The target is an (S)-ureidoglycine aminohydrolase cupin domain-containing protein from Actinomycetes.

Target sequence: MSELAAGQGVDASDVALQHTAVEDWQRVTGDPTTASAPLGSLGELEIGLWEMSGGTMRDVEADEFFVVLTGAGVIDFDDPGLPPLQIGPGSVVRLADGMHTTWTITDGPLRKLYLT

Starting nanobody, numbered sequentially along the chain: EVQLVESGGGLVQPGGSLRLSCAASGRTISEYSMAWFRQAPGQEREFVAGITRSGGRILYADSVRGRFTNSRDNSKNTLYLQMNSLRAEDTAVYYCAAGGGPGIRQLKSLRLYYYWGQGTLVTVSS

This is the structural model for those sequences.
Amino acid sequence: MSELAAGQGVDASDVALQHTAVEDWQRVTGDPTTASAPLGSLGELEIGLWEMSGGTMRDVEADEFFVVLTGAGVIDFDDPGLPPLQIGPGSVVRLADGMHTTWTITDGPLRKLYLT
Amino acid sequence: EVQLVESGGGLVQPGGSLRLSCAASGRTISEYSMAWFRQAPGQEREFVAGITRSGGRILYADSVRGRFTNSRDNSKNTLYLQMNSLRAEDTAVYYCAAGGGPGIRQLKSLRLYYYWGQGTLVTVSS
């Protein structure tokens, strides 16, 4: 998919994404898959889409904001000071570089728009 | 899962050139952001050059910009670093890494790379 030029738009739910299996170290339960594609850049920020199918995966996060577009689930954090975070459409979340997380997608696939 | 093997290091005079290769086996390297890092004795590992998985955007460290060229050949599943105008300060073990976040700013973040090669030594001797 081409990145959006000035004046162009897309319905984020209509963008086709190609899923691949998560890395072996990422798999916790099920056979989750992920997909991503950029939509464009604003300065050094990349804006794009990420999607996860149902299941549970581990991840190491980039410095980002995201908003959930569709789907629902929970983010657990390895940091014991951070309680689990319930997410669904409209959730806006801040993640910091190097955070270790576990994503459980209960109403999948979950699609998010990210800025990183 | 991916294995990365660097090659092409060696001893070279200042002003010379070397081409490093990072051959990958397992998954296709187009699925990852890829980068070169280097580590000189007594120093921390530092970013040299990276390429995003999406769109193939390339970032260089300021110290190598204009001298080094990073490229990817998906058909050979190989990342290359062409190093020209080499200086004594470029002496280091060079590491290939795969993983990373999707954005160009994330290419510098060591923590986001989950597959690493064993490194190849480059010595620039005056």

All structures and binding changes described here were computed, and none was measured in the laboratory.

The first trial made two swaps in the binder's CDR3 loop, G101F and P102H. G101 had no stable contact, while P102 rested against target Y114. The modelled interface improved greatly, and this design became the parent, the best so far and the basis for further swaps. H102 kept the packing and added hydrogen bonds to target S36 and Y114, which proline's side chain cannot form. F101 found no lasting partner, making histidine the likelier contributor, although the swaps were not tested separately.

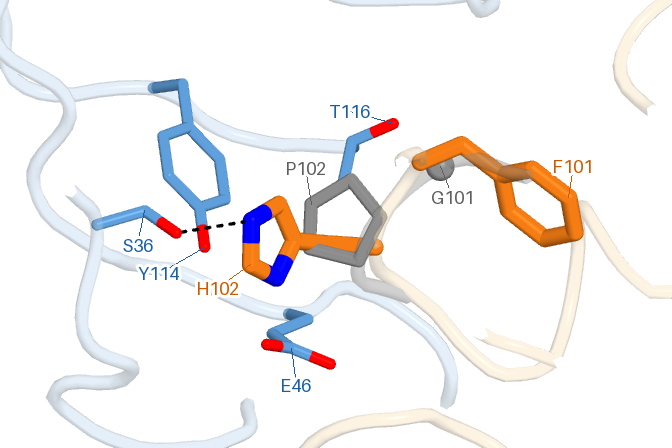
P102H and G101F near target S36, E46, Y114 and T116, with old side chains gray, new ones orange and target residues blue. Throughout, dashed lines are the polar contacts of just the one model drawn; the text counts only contacts that most of the models share.

Trial 2 combined H102P with Y114R in CDR3. H102 had supplied those hydrogen bonds, and the binder's own Y114 had lain against target E23 and W25. The design ranked far worse and was discarded. Proline offered only packing, and arginine touched W25 but not E23, despite their opposite charges. Binder R27 also lost its salt bridge to E23. Weakening two patches at once probably explained the fall.

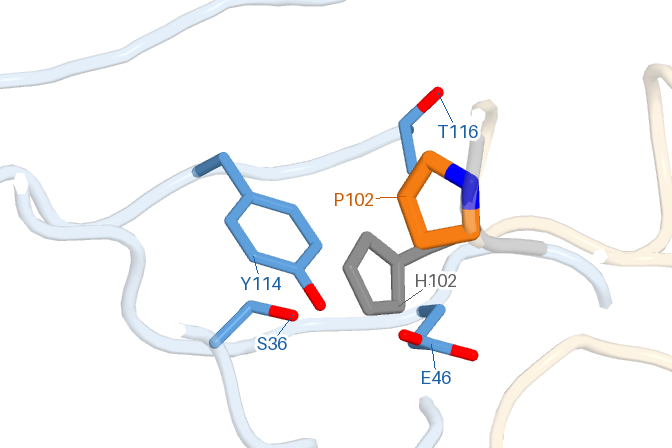
H102P near target S36, E46, Y114 and T116.

In trial 3, Y114F and Y115F removed the hydroxyls from neighboring CDR3 tyrosines. Both had packed against target E23, with Y114 also touching W25 and Y115 hydrogen-bonding to E23. The pair was predicted to impair binding, so the parent stayed. F114 contacted target W25 and V60 but left E23, and F115 packed without the hydrogen bond. The glutamate appeared to favor rings that also carried a hydrogen-bond donor.

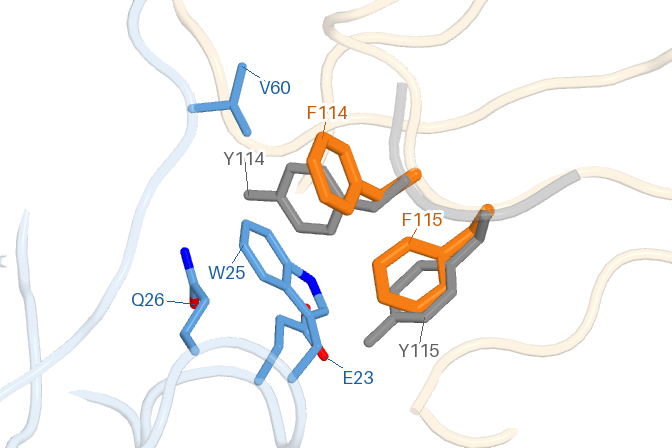
Y114F and Y115F near target E23, W25, Q26 and V60.

Trial 4 paired G55L in CDR2, where glycine had no regular partner, with Y114W, at the ring facing target E23 and W25. This design ranked better and became the parent. L55 reached target E3, P38 and E46, while W114 preserved both of tyrosine's contacts. Added nonpolar surface at either position may have outweighed several hydrogen bonds lost elsewhere.

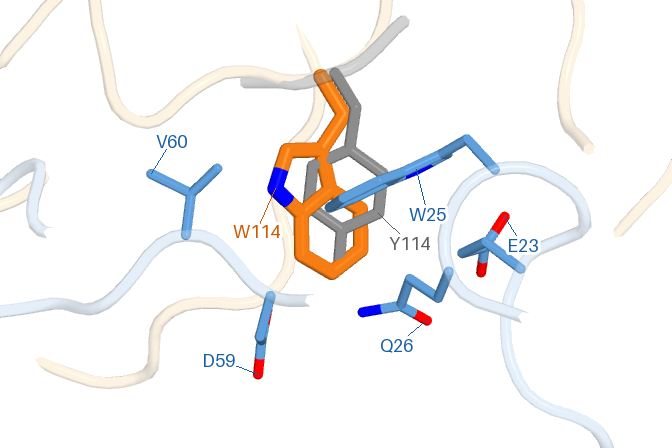
Y114W near target E23, W25, Q26, D59 and V60.

Trial 5 introduced I58T in CDR2 and Q106S in CDR3. I58 had made no persistent contact, whereas Q106 had packed against target A62 and hydrogen-bonded to D97. The modelled interface improved, and both swaps were carried forward. T58 gained no partner, and S106 only grazed target A62, D63 and D97. However, binder H102 acquired a hydrogen bond to target E46, and binder S109 regained one to D97. The smaller serine may have let the loop settle more closely.

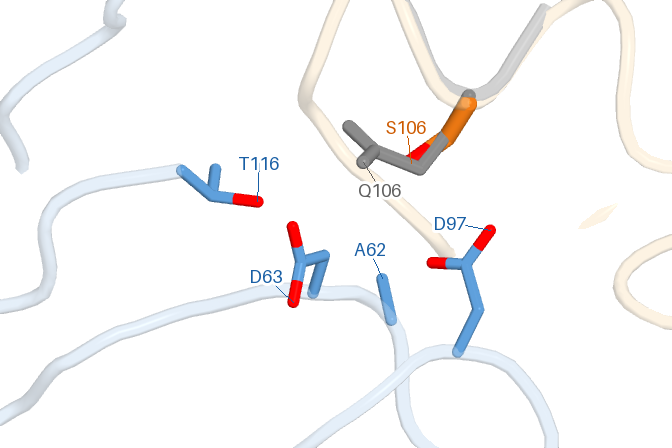
Q106S near target A62, D63, D97 and T116.

In trial 6, S54L replaced a CDR2 serine that touched target P38, and W114Y restored tyrosine beside target E23 and W25. The result ranked worse and was set aside. Tyrosine kept both contacts, and L54 spread across target S36, A37 and P38, but binder H102 exchanged target E46 for S36. The extra bulk in CDR2 may have disturbed the histidine's placement.

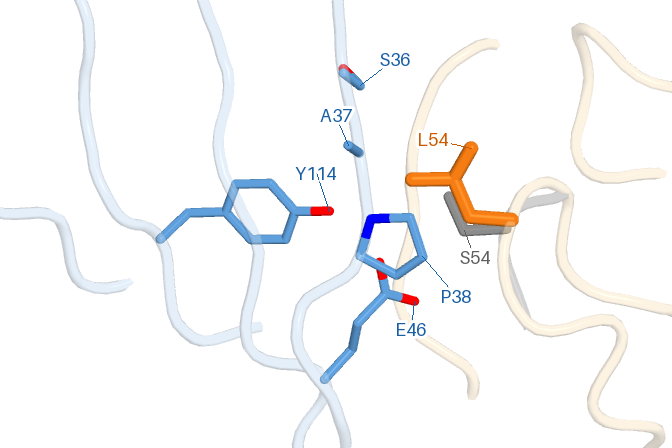
S54L near target S36, A37, P38, E46 and Y114.

Trial 7 changed CDR3 with L112S and W114L. L112 had packed against target A62 and D97, and W114 against E23 and W25. The modelled interface deteriorated sharply, leaving the parent in place. S112 formed a hydrogen bond to D97 but gave up the packing. L114 touched target W25 and V60 but not E23, and binder R27 again lost its salt bridge. Smaller side chains probably covered these surfaces too poorly for one new hydrogen bond to compensate.

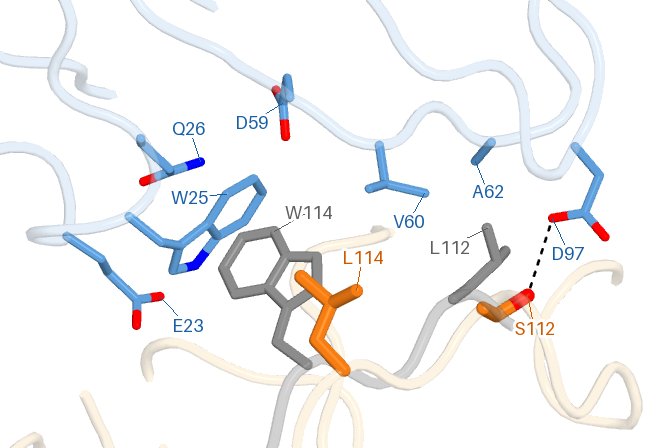
W114L and L112S near target E23, W25, V60, A62 and D97.

The swaps in trial 8 were Y32R in CDR1 and S109Y in CDR3. Y32 had packed against and hydrogen-bonded to target E23, and S109 had hydrogen-bonded to target D97. Together they were predicted to impair binding, and neither was kept. R32 formed a salt bridge with E23, while Y109 merely leaned on D97. Binder R111 lost its hold on the target's D97 backbone and G98, suggesting that tyrosine crowded that corner. Charge pairing at E23 did not make up for the losses.

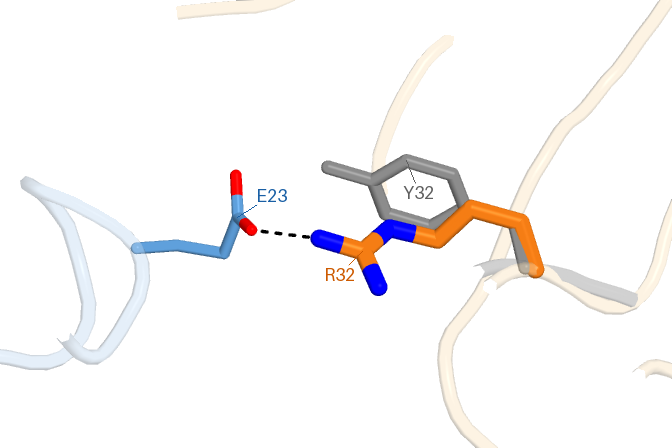
Y32R beside target E23.

Trial 9 combined R105L with W114Y, both in CDR3. R105 had packed against target E44 and formed a salt bridge with it, while W114 had contacted target E23 and W25. The design ranked about level with the parent, which was retained. Leucine preserved the E44 packing, tyrosine matched tryptophan's contacts, and binder R111 gained a salt bridge to target D97. The E44 bridge thus seemed replaceable, and tyrosine's adequacy here pointed toward S54L as the liability in trial 6.

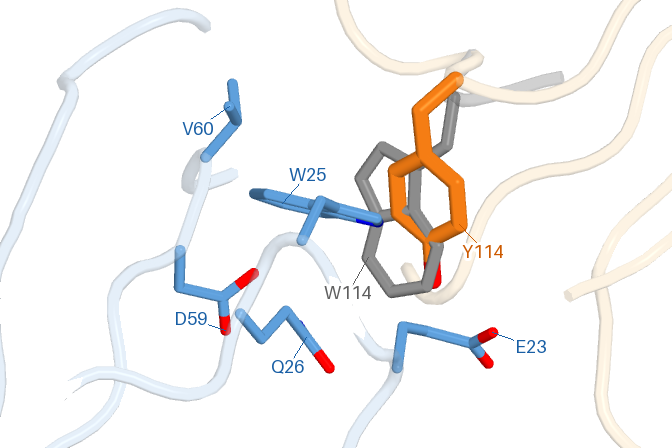
W114Y near target E23, W25, Q26, D59 and V60.

Trial 10 made Y32F in CDR1 and R53Y in CDR2, altering hydrogen-bond partners of target E23 and S36, respectively. It ranked far worse, and the parent stood. Y53 still bonded to S36, but F32 scarcely reached E23, and binder R27 lost contacts with target A21 and E23. The missing hydroxyl may have loosened CDR1 as a whole, although removing a positive charge near this acidic surface could also have mattered.

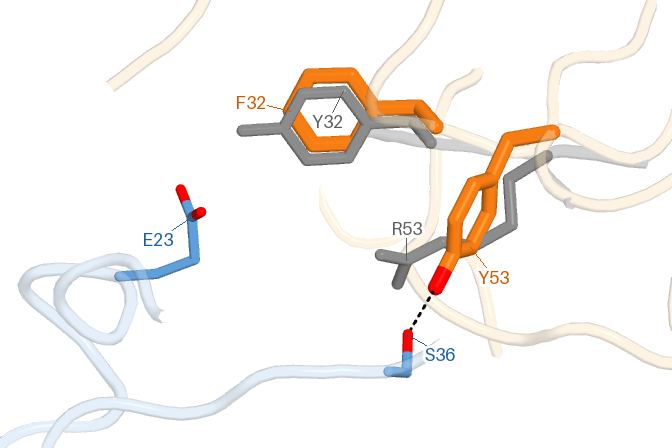
Y32F and R53Y near target E23 and S36.

Trial 11 tested L55P in CDR2 with Y115Q in CDR3. L55 had touched target E3, P38 and E46, while Y115 had hydrogen-bonded to target E23 and packed against E23 and W25. The modelled interface deteriorated, and the swaps were dropped. P55 no longer reached E46, and binder R57 lost its hydrogen bonds to the target backbone at G43 and E44. Q115 held no stable contact, suggesting that a polar group needed the ring to position it.

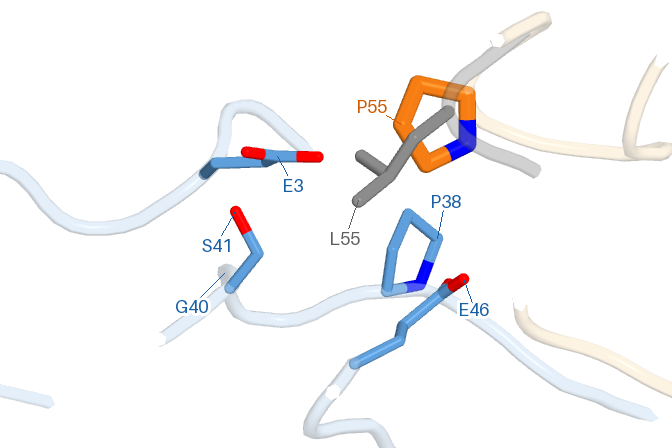
L55P near target E3, P38, G40, S41 and E46.

In trial 12, L55T and W114A shortened the leucine spanning target E3, P38 and E46 and the tryptophan lying against E23 and W25. A large impairment of binding was predicted, so the parent was unchanged. T55 retained only P38, and A114 only W25. Both positions apparently needed enough size to bridge several target residues, though their separate costs remained unknown.

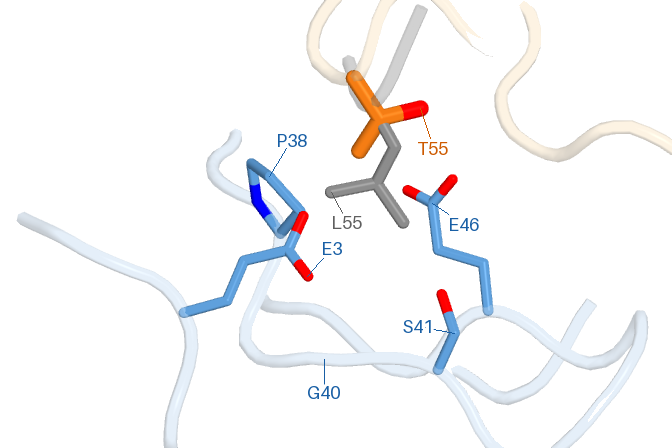
L55T near target E3, P38, G40, S41 and E46.

Trial 13 brought together E31Q in CDR1 and H102L in CDR3. E31 had sat near the like charge of target E23, and H102 had both packed against and hydrogen-bonded to target E46 and Y114. This variant ranked far worse and was not pursued. Q31 removed the like-charge pairing and brushed target T20, but L102 lost both partners and only skimmed target A62. Losing histidine's polar ring probably outweighed any electrostatic relief.

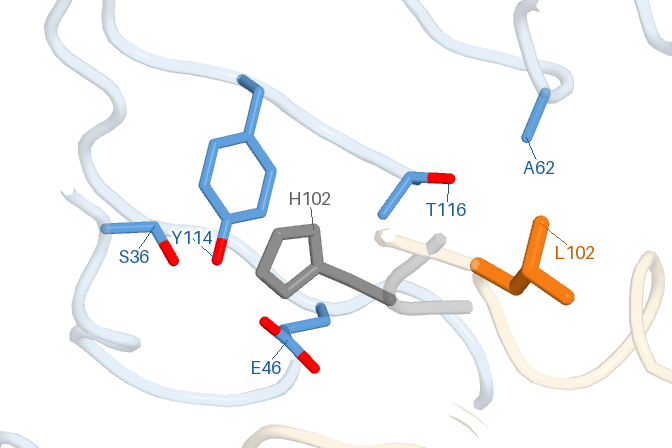
H102L near target S36, E46, A62, Y114 and T116.

Trial 14 enlarged two CDR3 residues through G103A and S106E. G103 had lightly touched target T116, and S106 had made glancing contact with target A62, D63 and D97. The modelled interface deteriorated greatly, and the parent was kept. A103 packed against T116, while E106 packed against A62 and hydrogen-bonded to the D63 backbone. Its carboxylate, however, lay close to both aspartates, making repulsion a likely cause. Alanine may also have restricted the loop's shape.

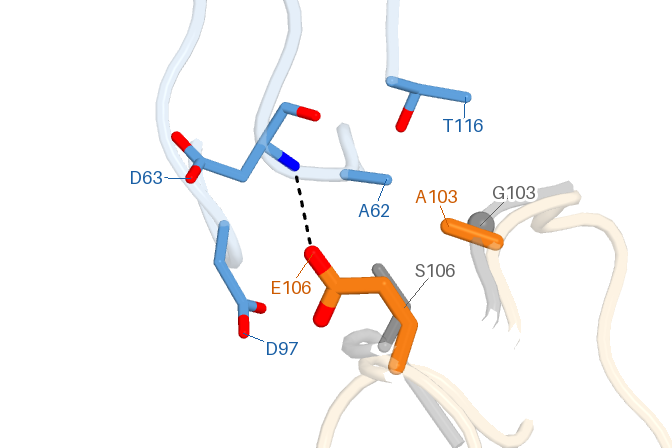
S106E and G103A near target A62, D63, D97 and T116.

In trial 15, H102P and W114Y returned two CDR3 positions to their starting residues. H102 had bonded to target E46 and Y114, and W114 had packed against target E23 and W25. The design ranked far worse and was rejected. Tyrosine preserved the packing, while P102 touched target E46, Y114 and T116 without hydrogen bonds. Since W114Y had been tolerated in trial 9, the loss of histidine was the more probable cause.

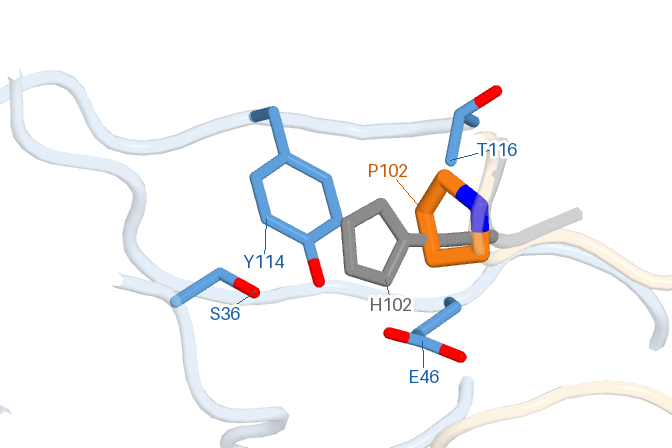
H102P near target S36, E46, Y114 and T116.

Trial 16 made the CDR3 swaps S106Y and Y115W. S106 had sat at the edge of target A62, D63 and D97, while Y115 had hydrogen-bonded to target E23 and packed against E23 and W25. The pair was predicted to impair binding severely and was discarded. Neither new side chain could be placed reliably, so contacts could not explain the result.

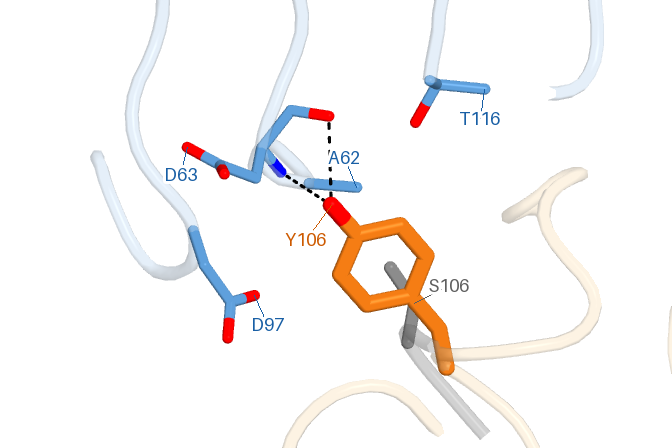
S106Y near target A62, D63, D97 and T116.

The best design was therefore that of trial 5, carrying G55L, I58T, G101F, P102H, Q106S and Y114W. It ranked far better than the starting nanobody, and its interface was predicted with confidence.

Final sequence: EVQLVESGGGLVQPGGSLRLSCAASGRTISEYSMAWFRQAPGQEREFVAGITRSLGRTLYADSVRGRFTNSRDNSKNTLYLQMNSLRAEDTAVYYCAAGGFHGIRSLKSLRLYWYWGQGTLVTVSS

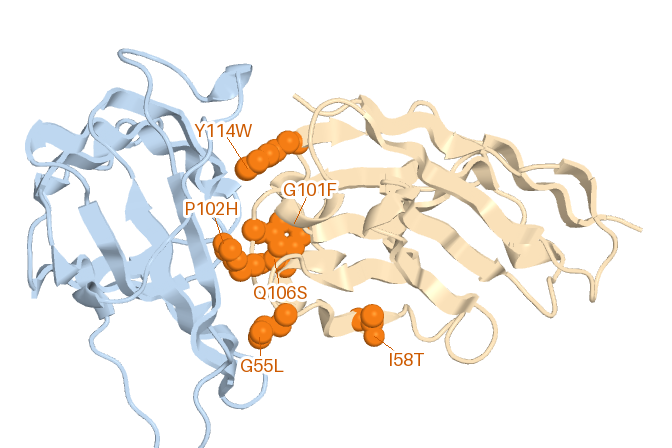
The final complex, with the target pale blue, the binder pale orange and side chains differing from the start shown as orange spheres.

Although the swaps always came in pairs, the predictions favored a consistent pattern. Target E46 and Y114 were best met by histidine at binder position 102, combining packing with hydrogen bonds. Target E23 and W25 favored a cluster of polar aromatic residues on the binder: tyrosine at 32 and 115, and tryptophan or tyrosine at 114, supported by the R27 salt bridge. Leucine at binder position 55 covered target E3, P38 and E46. Around target A62, D63 and D97, the preferred binder had small serines at 106 and 109, with R111 and L112 supplying packing.

The predictions disfavored designs with proline or leucine at binder position 102, missing hydroxyls at 32 or 115, a nonaromatic residue at 114, extra bulk at 54 or 109, or negative charge at 106. On this acidic surface, they favored well-placed hydrogen-bond donors backed by packing, while a new salt bridge did not guarantee a gain.